Researcher: The target is a bacterial cupin domain protein.

Target sequence: MKNLYTPPRPEPIDEFIEVLAGSGRTRVERIISRGQASPEGFWYDQDEHEFVAVLQGAARLRLQAPDEEVVLGPGDHLTIHAHRRHRVEWTSPDEPTIWLAVFYADASD

Starting minibinder: GRKMSLKEKLKELGLEDKNYYGVLIRILISLYFRYDSEEGLDEKFRKELDKFKDISEKDKDELVEVFKEEFKERLEEKKKKNQ

This is the structural model for those sequences.
């Protein structure tokens, strides 16, 4: 039994990404950020849909088409559909931000 | 010689102080879940690296090689576990 709020030991300096479960084109990840943001000019453009929730901490995302800023605190979530460009503009440097993400594809894929 | 990890390679290239590591790990994981072979992965990974503004073409070449080795190892481990 593991707890999503328990960080890895020792706590990593870099953004931490852990695959918790997965099969085929579906996976569940825990992500722990502390002040990291997407590199300048970088935008995600993913082949998978992504459901993402913030369990702890704070973050700000930017999405395109349409242009949208999303501020996330604990319990907040959204689904980012495949190929919708997005980036992480900010994560709190003062506390860990714990994300839970589910990546998935359409059933016909 | 000893194989370098992605994190060690980023340090060697002077890219450790940017949030490249987390993004590159997410890219690696995404490709690993989508593909069962190394065919065309050079091109796919390089296409992702082209989204980064501060990586020289020489550095992209080095990162692609580290990525291919990491992917190859993960594929072999996956095949063993499925036997």
């Amino acid at each position: 039994m593991k707890n999503l709020y328990t960080p890895p030991r020792p706590e990593p300096i870099d953004e931490f990404i852990e695959v918790l479960a997965g099969s085929g084109r579906t996976r569940v990840e825990r992500i722990i950020s502390r002040g990291q943001a997407s590199p300048e000019g970088f935008w995600y453009d993913q082949d998978e849909h992504e459901f993402v929730a913030v369990l702890q901490g704070a973050a700000r995302l930017r999405l395109q088409a349409p242009d949208e800023e999303v501020v996330l605190g604990p319990g907040d979530h959204l689904t980012i559909h495949a190929h919708r460009r997005h980036r992480v503009e900010w994560t709190s440097p003062d506390e860990p931000t714990i994300w839970l993400a589910v990546f998935y594809a359409d059933a016909s894929d | 010689g000893r194989k370098m990890s992605l994190k060690e390679k980023l340090k060697e290239l002077g890219l450790e102080d940017k949030n490249y590591y987390g993004v590159l790990i997410r890219i690696l994981i995404s490709l690993y879940f989508r593909y069962d072979s190394e065919e065309g992965l050079d091109e796919k990974f390089r296409k992702e690296l082209d989204k980064f503004k501060d990586i020289s073409e020489k550095d992209k070449d080095e990162l692609v090689e580290v990525f291919k080795e990491e992917f190859k190892e993960r594929l072999e481990e996956k095949k063993k576990k499925n036997q």

Modeller: All structures and binding effects here are computed predictions, not experimental measurements.

Researcher: What happens with N19G, V23L and F33K in the binder's second helix, plus F52L in a loop?

Modeller: That candidate ranks far lower, so the start remains the working design. Originally, Asn19 hydrogen-bonds to the backbone of target Ala37, Val23 and Phe52 cover target Pro39 and Phe42, and Phe33 lies against target Val19, Gly22 and Arg27. The mutations may disrupt both patches, but the candidate cannot be placed reliably on the target, leaving its contacts unknown.

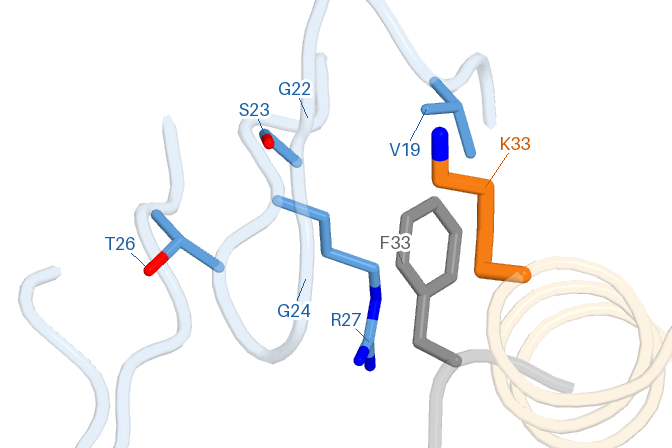
F33K near target Val19, Gly22 and Arg27, with the old side chain gray, the new one orange and target residues blue. The close-ups each come from a single predicted structure, whose polar contacts are dashed; the text follows the consensus of the predictions, so the two can differ.

Researcher: And V23P alone?

Modeller: It ranks higher and becomes the working design. Like valine, proline rests against target Pro39, Phe42 and Tyr44. Binder Lys51 gains a hydrogen bond to the backbone of target Asp45, although binder Arg34 approaches the similarly charged target Arg25. Proline often strains a helix, but here its rigid ring may adjust the backbone usefully while preserving nonpolar contact.

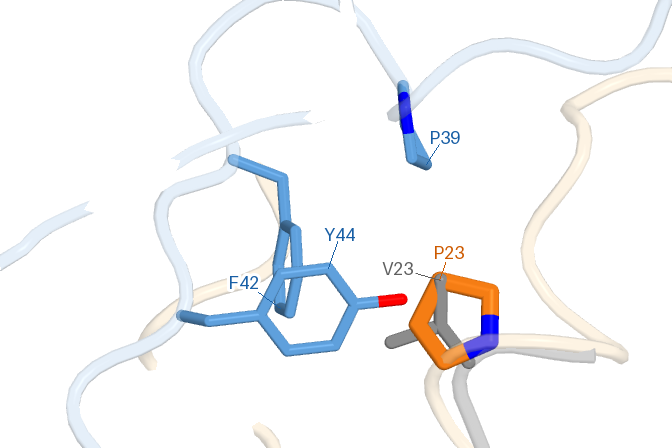
V23P beside target Pro39, Phe42 and Tyr44.

Researcher: How about D17P, L31F, D54N and K78E?

Modeller: The predicted effect is positive, and all four carry forward. None of the old residues has a steady target contact. Now Pro17, in the second helix, grazes target Asp14, and loop residue Asn54 grazes target Glu40, while Phe31 and Glu78 stay off the interface. Binder Lys18 and Ile29 gain packing against target Gln36 and Ile17, respectively, though binder Asn19 loses its hydrogen bond and Pro23 leaves target Pro39. Removing two negative charges near acidic target residues may help, but no mutation is isolated.

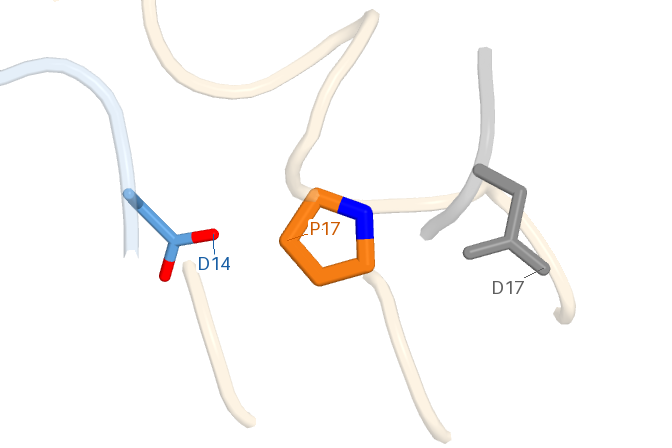
D17P near target Asp14, with the old binder laid onto the new pose.

Researcher: What do Y20Q and R26N do in the second helix?

Modeller: Their predicted effect is strongly negative. In the working design, Tyr20 leans on target Pro39, while Arg26 forms a salt bridge with target Glu50 and lies against target Phe103. No dependable pose emerges for the candidate. A short, neutral asparagine probably cannot replace arginine's reach and charge, though losing the tyrosine ring may also matter.

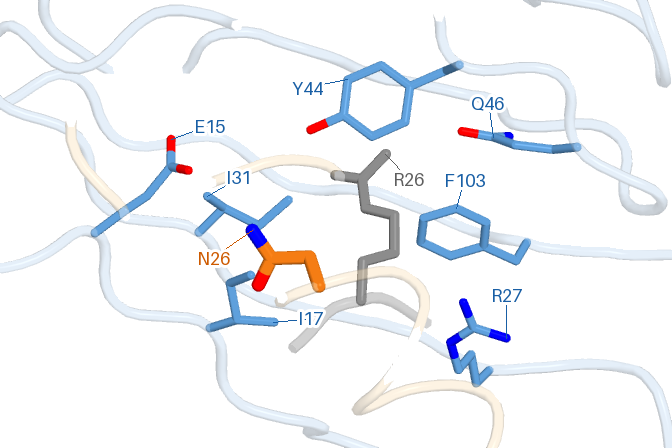
R26N laid onto the earlier pose, near target Ile17, Tyr44, Gln46 and Phe103.

Researcher: What about S30E, R34G, K51V and F52V?

Modeller: This ranks far lower, with no trustworthy placement. Beforehand, Ser30 hydrogen-bonds to target Glu48, Arg34 pairs with target Asp47, and both Lys51, in the third helix, and Phe52 contact target Phe42. Adding an acid and removing a base plausibly clashes with that acidic stretch, while the valines offer less reach.

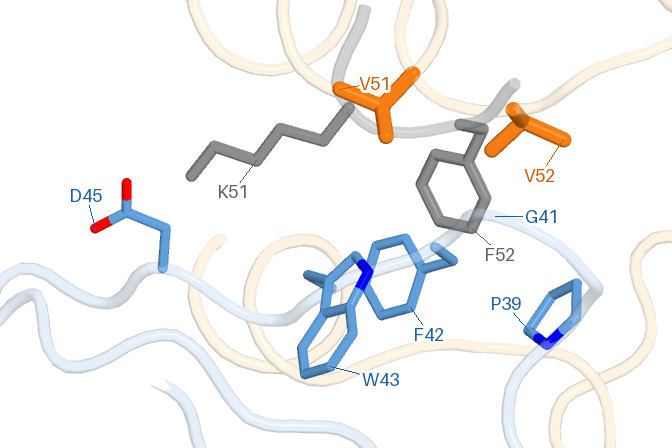
K51V and F52V laid onto the earlier pose, near target Pro39, Phe42 and Asp45.

Researcher: And just N19G with F52L?

Modeller: The pair ranks far lower. Asn19 and Phe52 both sit against target Pro39, whereas Gly19 only brushes it and Leu52 keeps only target Phe42. Binder Lys18 and Lys51 also lose packing, though Pro23 regains target Pro39. Poorer coverage of this target loop is a likely cause, but the pair cannot show which mutation matters.

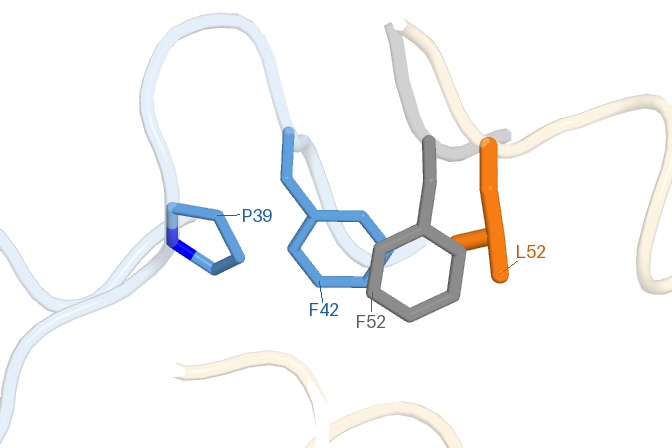
F52L beside target Pro39 and Phe42.

Researcher: How does the candidate with Y20I, G22S, L28F and N54D fare?

Modeller: It has a large negative predicted effect. Ile20 retains tyrosine's contact with target Pro39, and Ser22 hydrogen-bonds to target Glu15, which glycine only skims. Position 28 stays off the interface, and Asp54 loses the faint contact with target Glu40. Elsewhere, target Asp14 loses its salt bridge with binder Lys7 and has binder Glu16 nearby. Less favorable charge pairing may outweigh the new hydrogen bond.

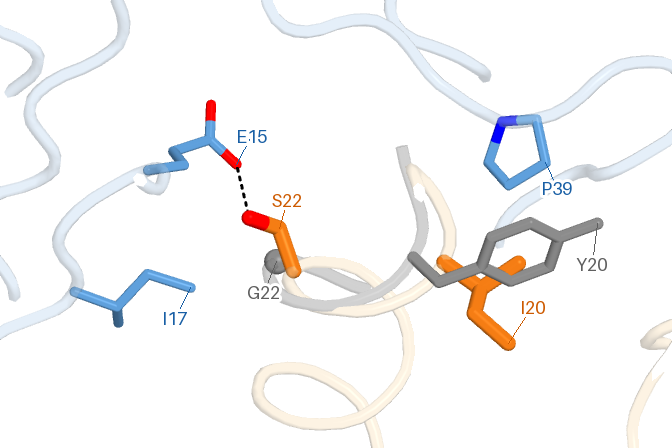
G22S and Y20I with target Glu15, Ile17 and Pro39.

Researcher: What if G22S comes with R34I, K51R and F52E?

Modeller: That ranks far below the working design, and its binding geometry is unresolved. Isoleucine cannot keep Arg34's salt bridge with target Asp47, and glutamate puts a charge where Phe52 meets the nonpolar target Pro39 and Phe42. Either could hurt, as could the other two mutations.

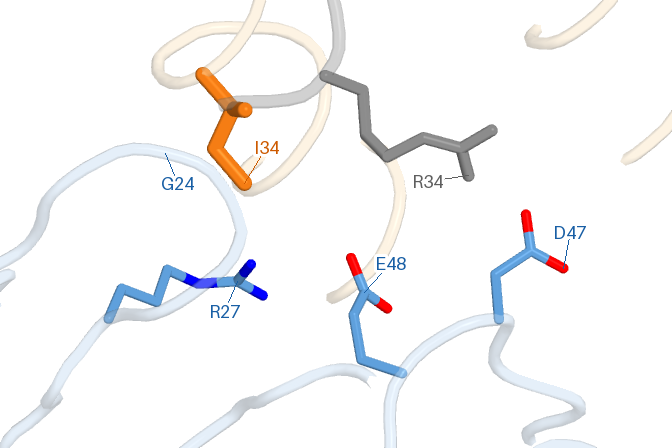
R34I laid onto the earlier pose, near target Arg27, Asp47 and Glu48.

Researcher: And Y20R, F33N, K51V and F52R?

Modeller: The predicted effect is strongly negative. Three aromatic rings disappear: Tyr20 and Phe52 from target Pro39, and Phe33 from target Val19, Gly22 and Arg27. Valine also lacks Lys51's hydrogen-bonding side chain. Lost packing is a reasonable inference, but there is no reliable pose to check it against.

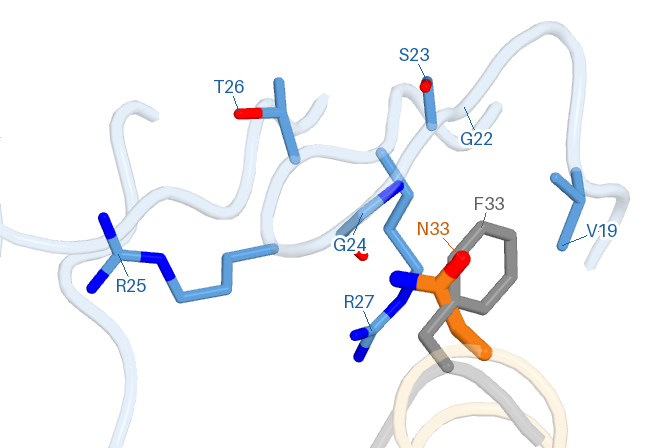
F33N laid onto the earlier pose, near target Val19, Gly22 and Arg27.

Researcher: What comes of I25V, R26V, S30A and K53Y?

Modeller: Together they rank far lower. Val25 still meets target Ile17, and loop residue Tyr53 adds target Glu40 to lysine's contact with target Gly41. However, Val26 rests on target Tyr44 without arginine's salt bridge to target Glu50, and Ala30 loses serine's hydrogen bond to target Glu48. Both candidates that replace Arg26 fall sharply, which suggests it matters without isolating it.

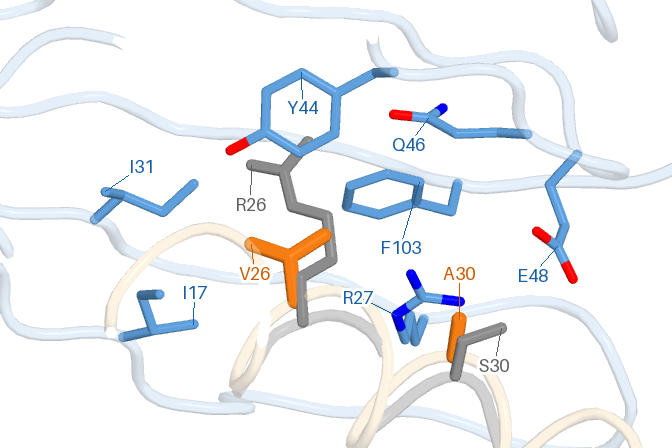
R26V and S30A with target Arg27, Tyr44, Glu48 and Phe103.

Researcher: What does F52L do by itself?

Modeller: It ranks far lower. Leucine keeps target Phe42 but loses target Pro39, which binder Pro23 picks up instead. Being hydrophobic is apparently insufficient here: phenylalanine's broad ring seems to matter because it spans both residues. This mutation could account for the earlier drop with N19G.

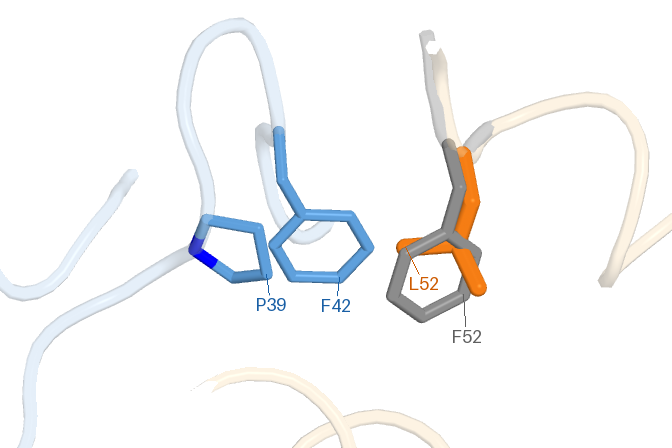
F52L with target Pro39 and Phe42.

Researcher: How about K7S in the first helix and I25K in the second?

Modeller: The predicted effect is positive, and both join the working design. Ser7 replaces lysine's salt bridge to target Asp14 with a hydrogen bond. Lys25 keeps isoleucine's contact with target Ile17, presumably through its hydrocarbon stem. Binder Lys18 and Asn19 gain hydrogen bonds to the backbone of target Ala37, while binder Ser30 loses its bond to target Glu48. The new backbone bonds may explain the gain, but neither mutation can be credited alone.

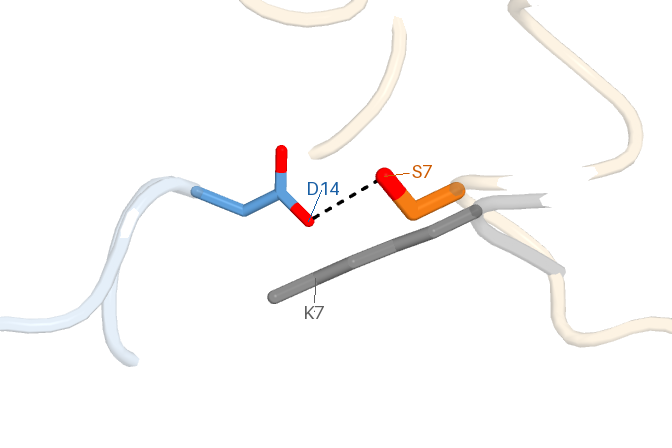
K7S beside target Asp14.

Researcher: And F52H?

Modeller: This one ranks lower. Histidine holds target Phe42 but, like leucine, misses target Pro39, again suggesting that the larger nonpolar ring fits better. Binder Lys51 and Lys53 lose packing and Lys18 loses its backbone bond, although Asn54 gains a hydrogen bond to the backbone of target Glu40.

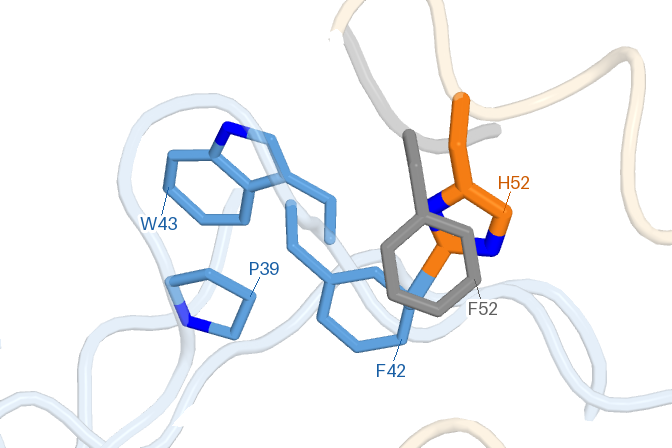
F52H near target Pro39, Phe42 and Trp43.

Researcher: What is the result of P23N?

Modeller: Its predicted effect is strongly negative. Asparagine keeps proline's contacts with target Phe42 and Tyr44 and adds hydrogen bonds to target Ser38 and Tyr44, so the local contacts don't explain the drop. Elsewhere, binder Lys18 loses its backbone bond and Arg26 loses a salt bridge with target Glu29. Proline's rigidity may help position its neighbors, and burying a polar amide may cost more than its bonds repay.

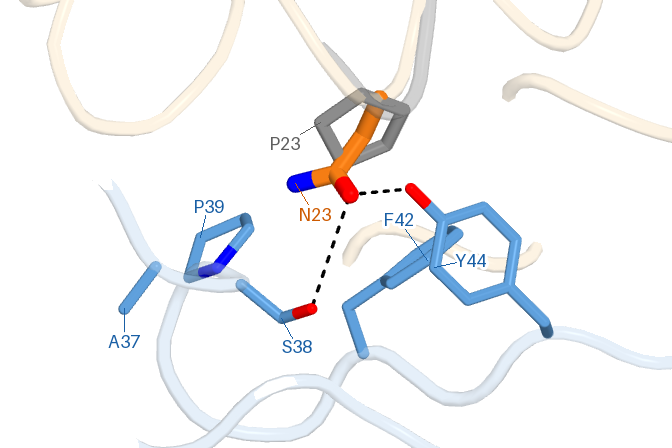
P23N among target Ser38, Phe42 and Tyr44.

Researcher: What about V66I, in the fourth helix?

Modeller: The ranking is essentially unchanged, and Val66 stays. Neither side chain makes lasting contact with the target, so the extra carbon probably has little to influence.

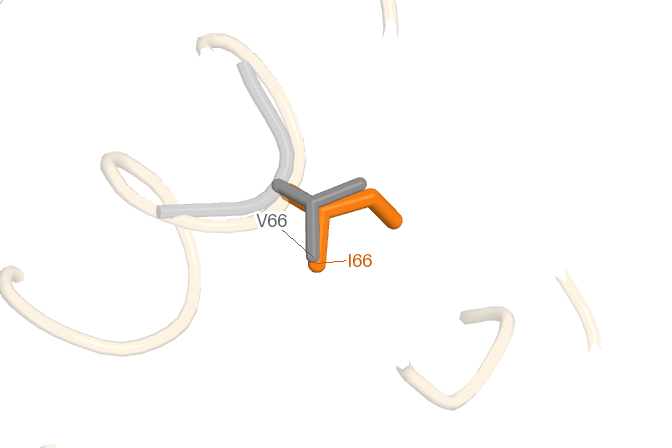
V66I, with no target residue close enough to be drawn.

Researcher: And N19S, P23V, K25I and R34K, all in the second helix?

Modeller: The candidate ranks lower. Ser19 keeps target Pro39 but lacks asparagine's hydrogen bond to target Ala37, and binder Lys18 loses its bond there too. Val23 and Ile25 keep the same partners as proline and lysine. Lys34 pairs only with target Asp47, whereas arginine also reaches target Glu48. The thinner polar network may contribute, as may undoing V23P.

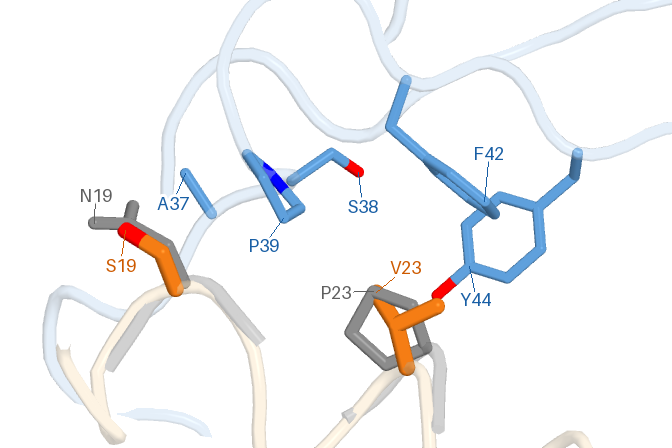
P23V and N19S with target Ala37, Pro39, Phe42 and Tyr44.

Researcher: How does F33Y compare?

Modeller: Its predicted effect is about neutral, so Phe33 stays. Both rings lie against target Val19, Gly22 and Arg27, suggesting that the ring does the work and the hydroxyl is merely tolerated.

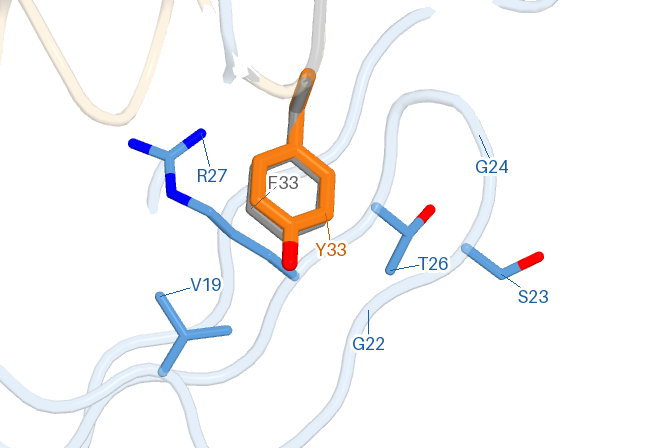
F33Y beside target Val19, Gly22 and Arg27.

Researcher: Which design is best overall?

Modeller: The working design carrying K7S, D17P, V23P, I25K, L31F, D54N and K78E. It ranks far higher than the start, and its interface is predicted with confidence.

Final sequence: GRKMSLSEKLKELGLEPKNYYGPLKRILISFYFRYDSEEGLDEKFRKELDKFKNISEKDKDELVEVFKEEFKERLEEEKKKNQ

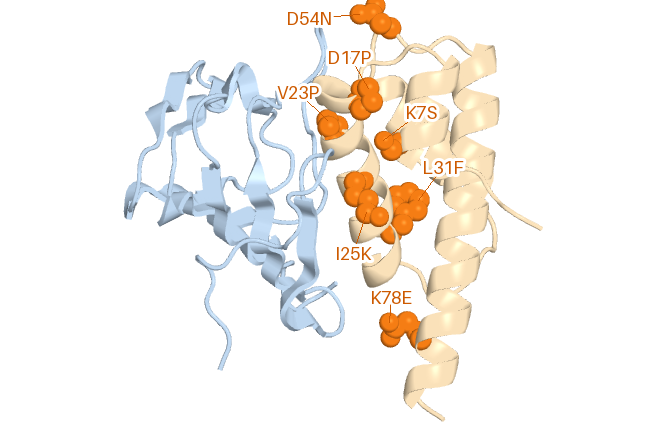
The whole final complex, with the target pale blue, the binder pale orange and side chains that differ from the start as orange spheres.

Researcher: What does this target want from a binder?

Modeller: The predictions favor close nonpolar coverage of target Pro39, Phe42 and Tyr44. Single mutations support phenylalanine at binder position 52, spanning the first two, and proline at 23, against the last two. At binder position 33, either phenylalanine or tyrosine suits the patch around target Val19.

With less certainty, because those mutations come in groups, they favor binder Arg26 facing target Glu29 and Glu50, and binder Arg34 facing target Asp47 and Glu48. They also favor hydrogen bonds to the target backbone from binder Lys18, Asn19 and Lys51, with Tyr20 against target Pro39. Serine at binder position 7 can serve target Asp14, and lysine at 25 can cover target Ile17.

The predictions argue against leucine or histidine at binder position 52 and asparagine at 23 and, more tentatively, against removing either arginine or placing acids beside the target's acidic loops. Extra hydrogen bonds do not ensure stronger predicted binding when the surrounding contacts suffer.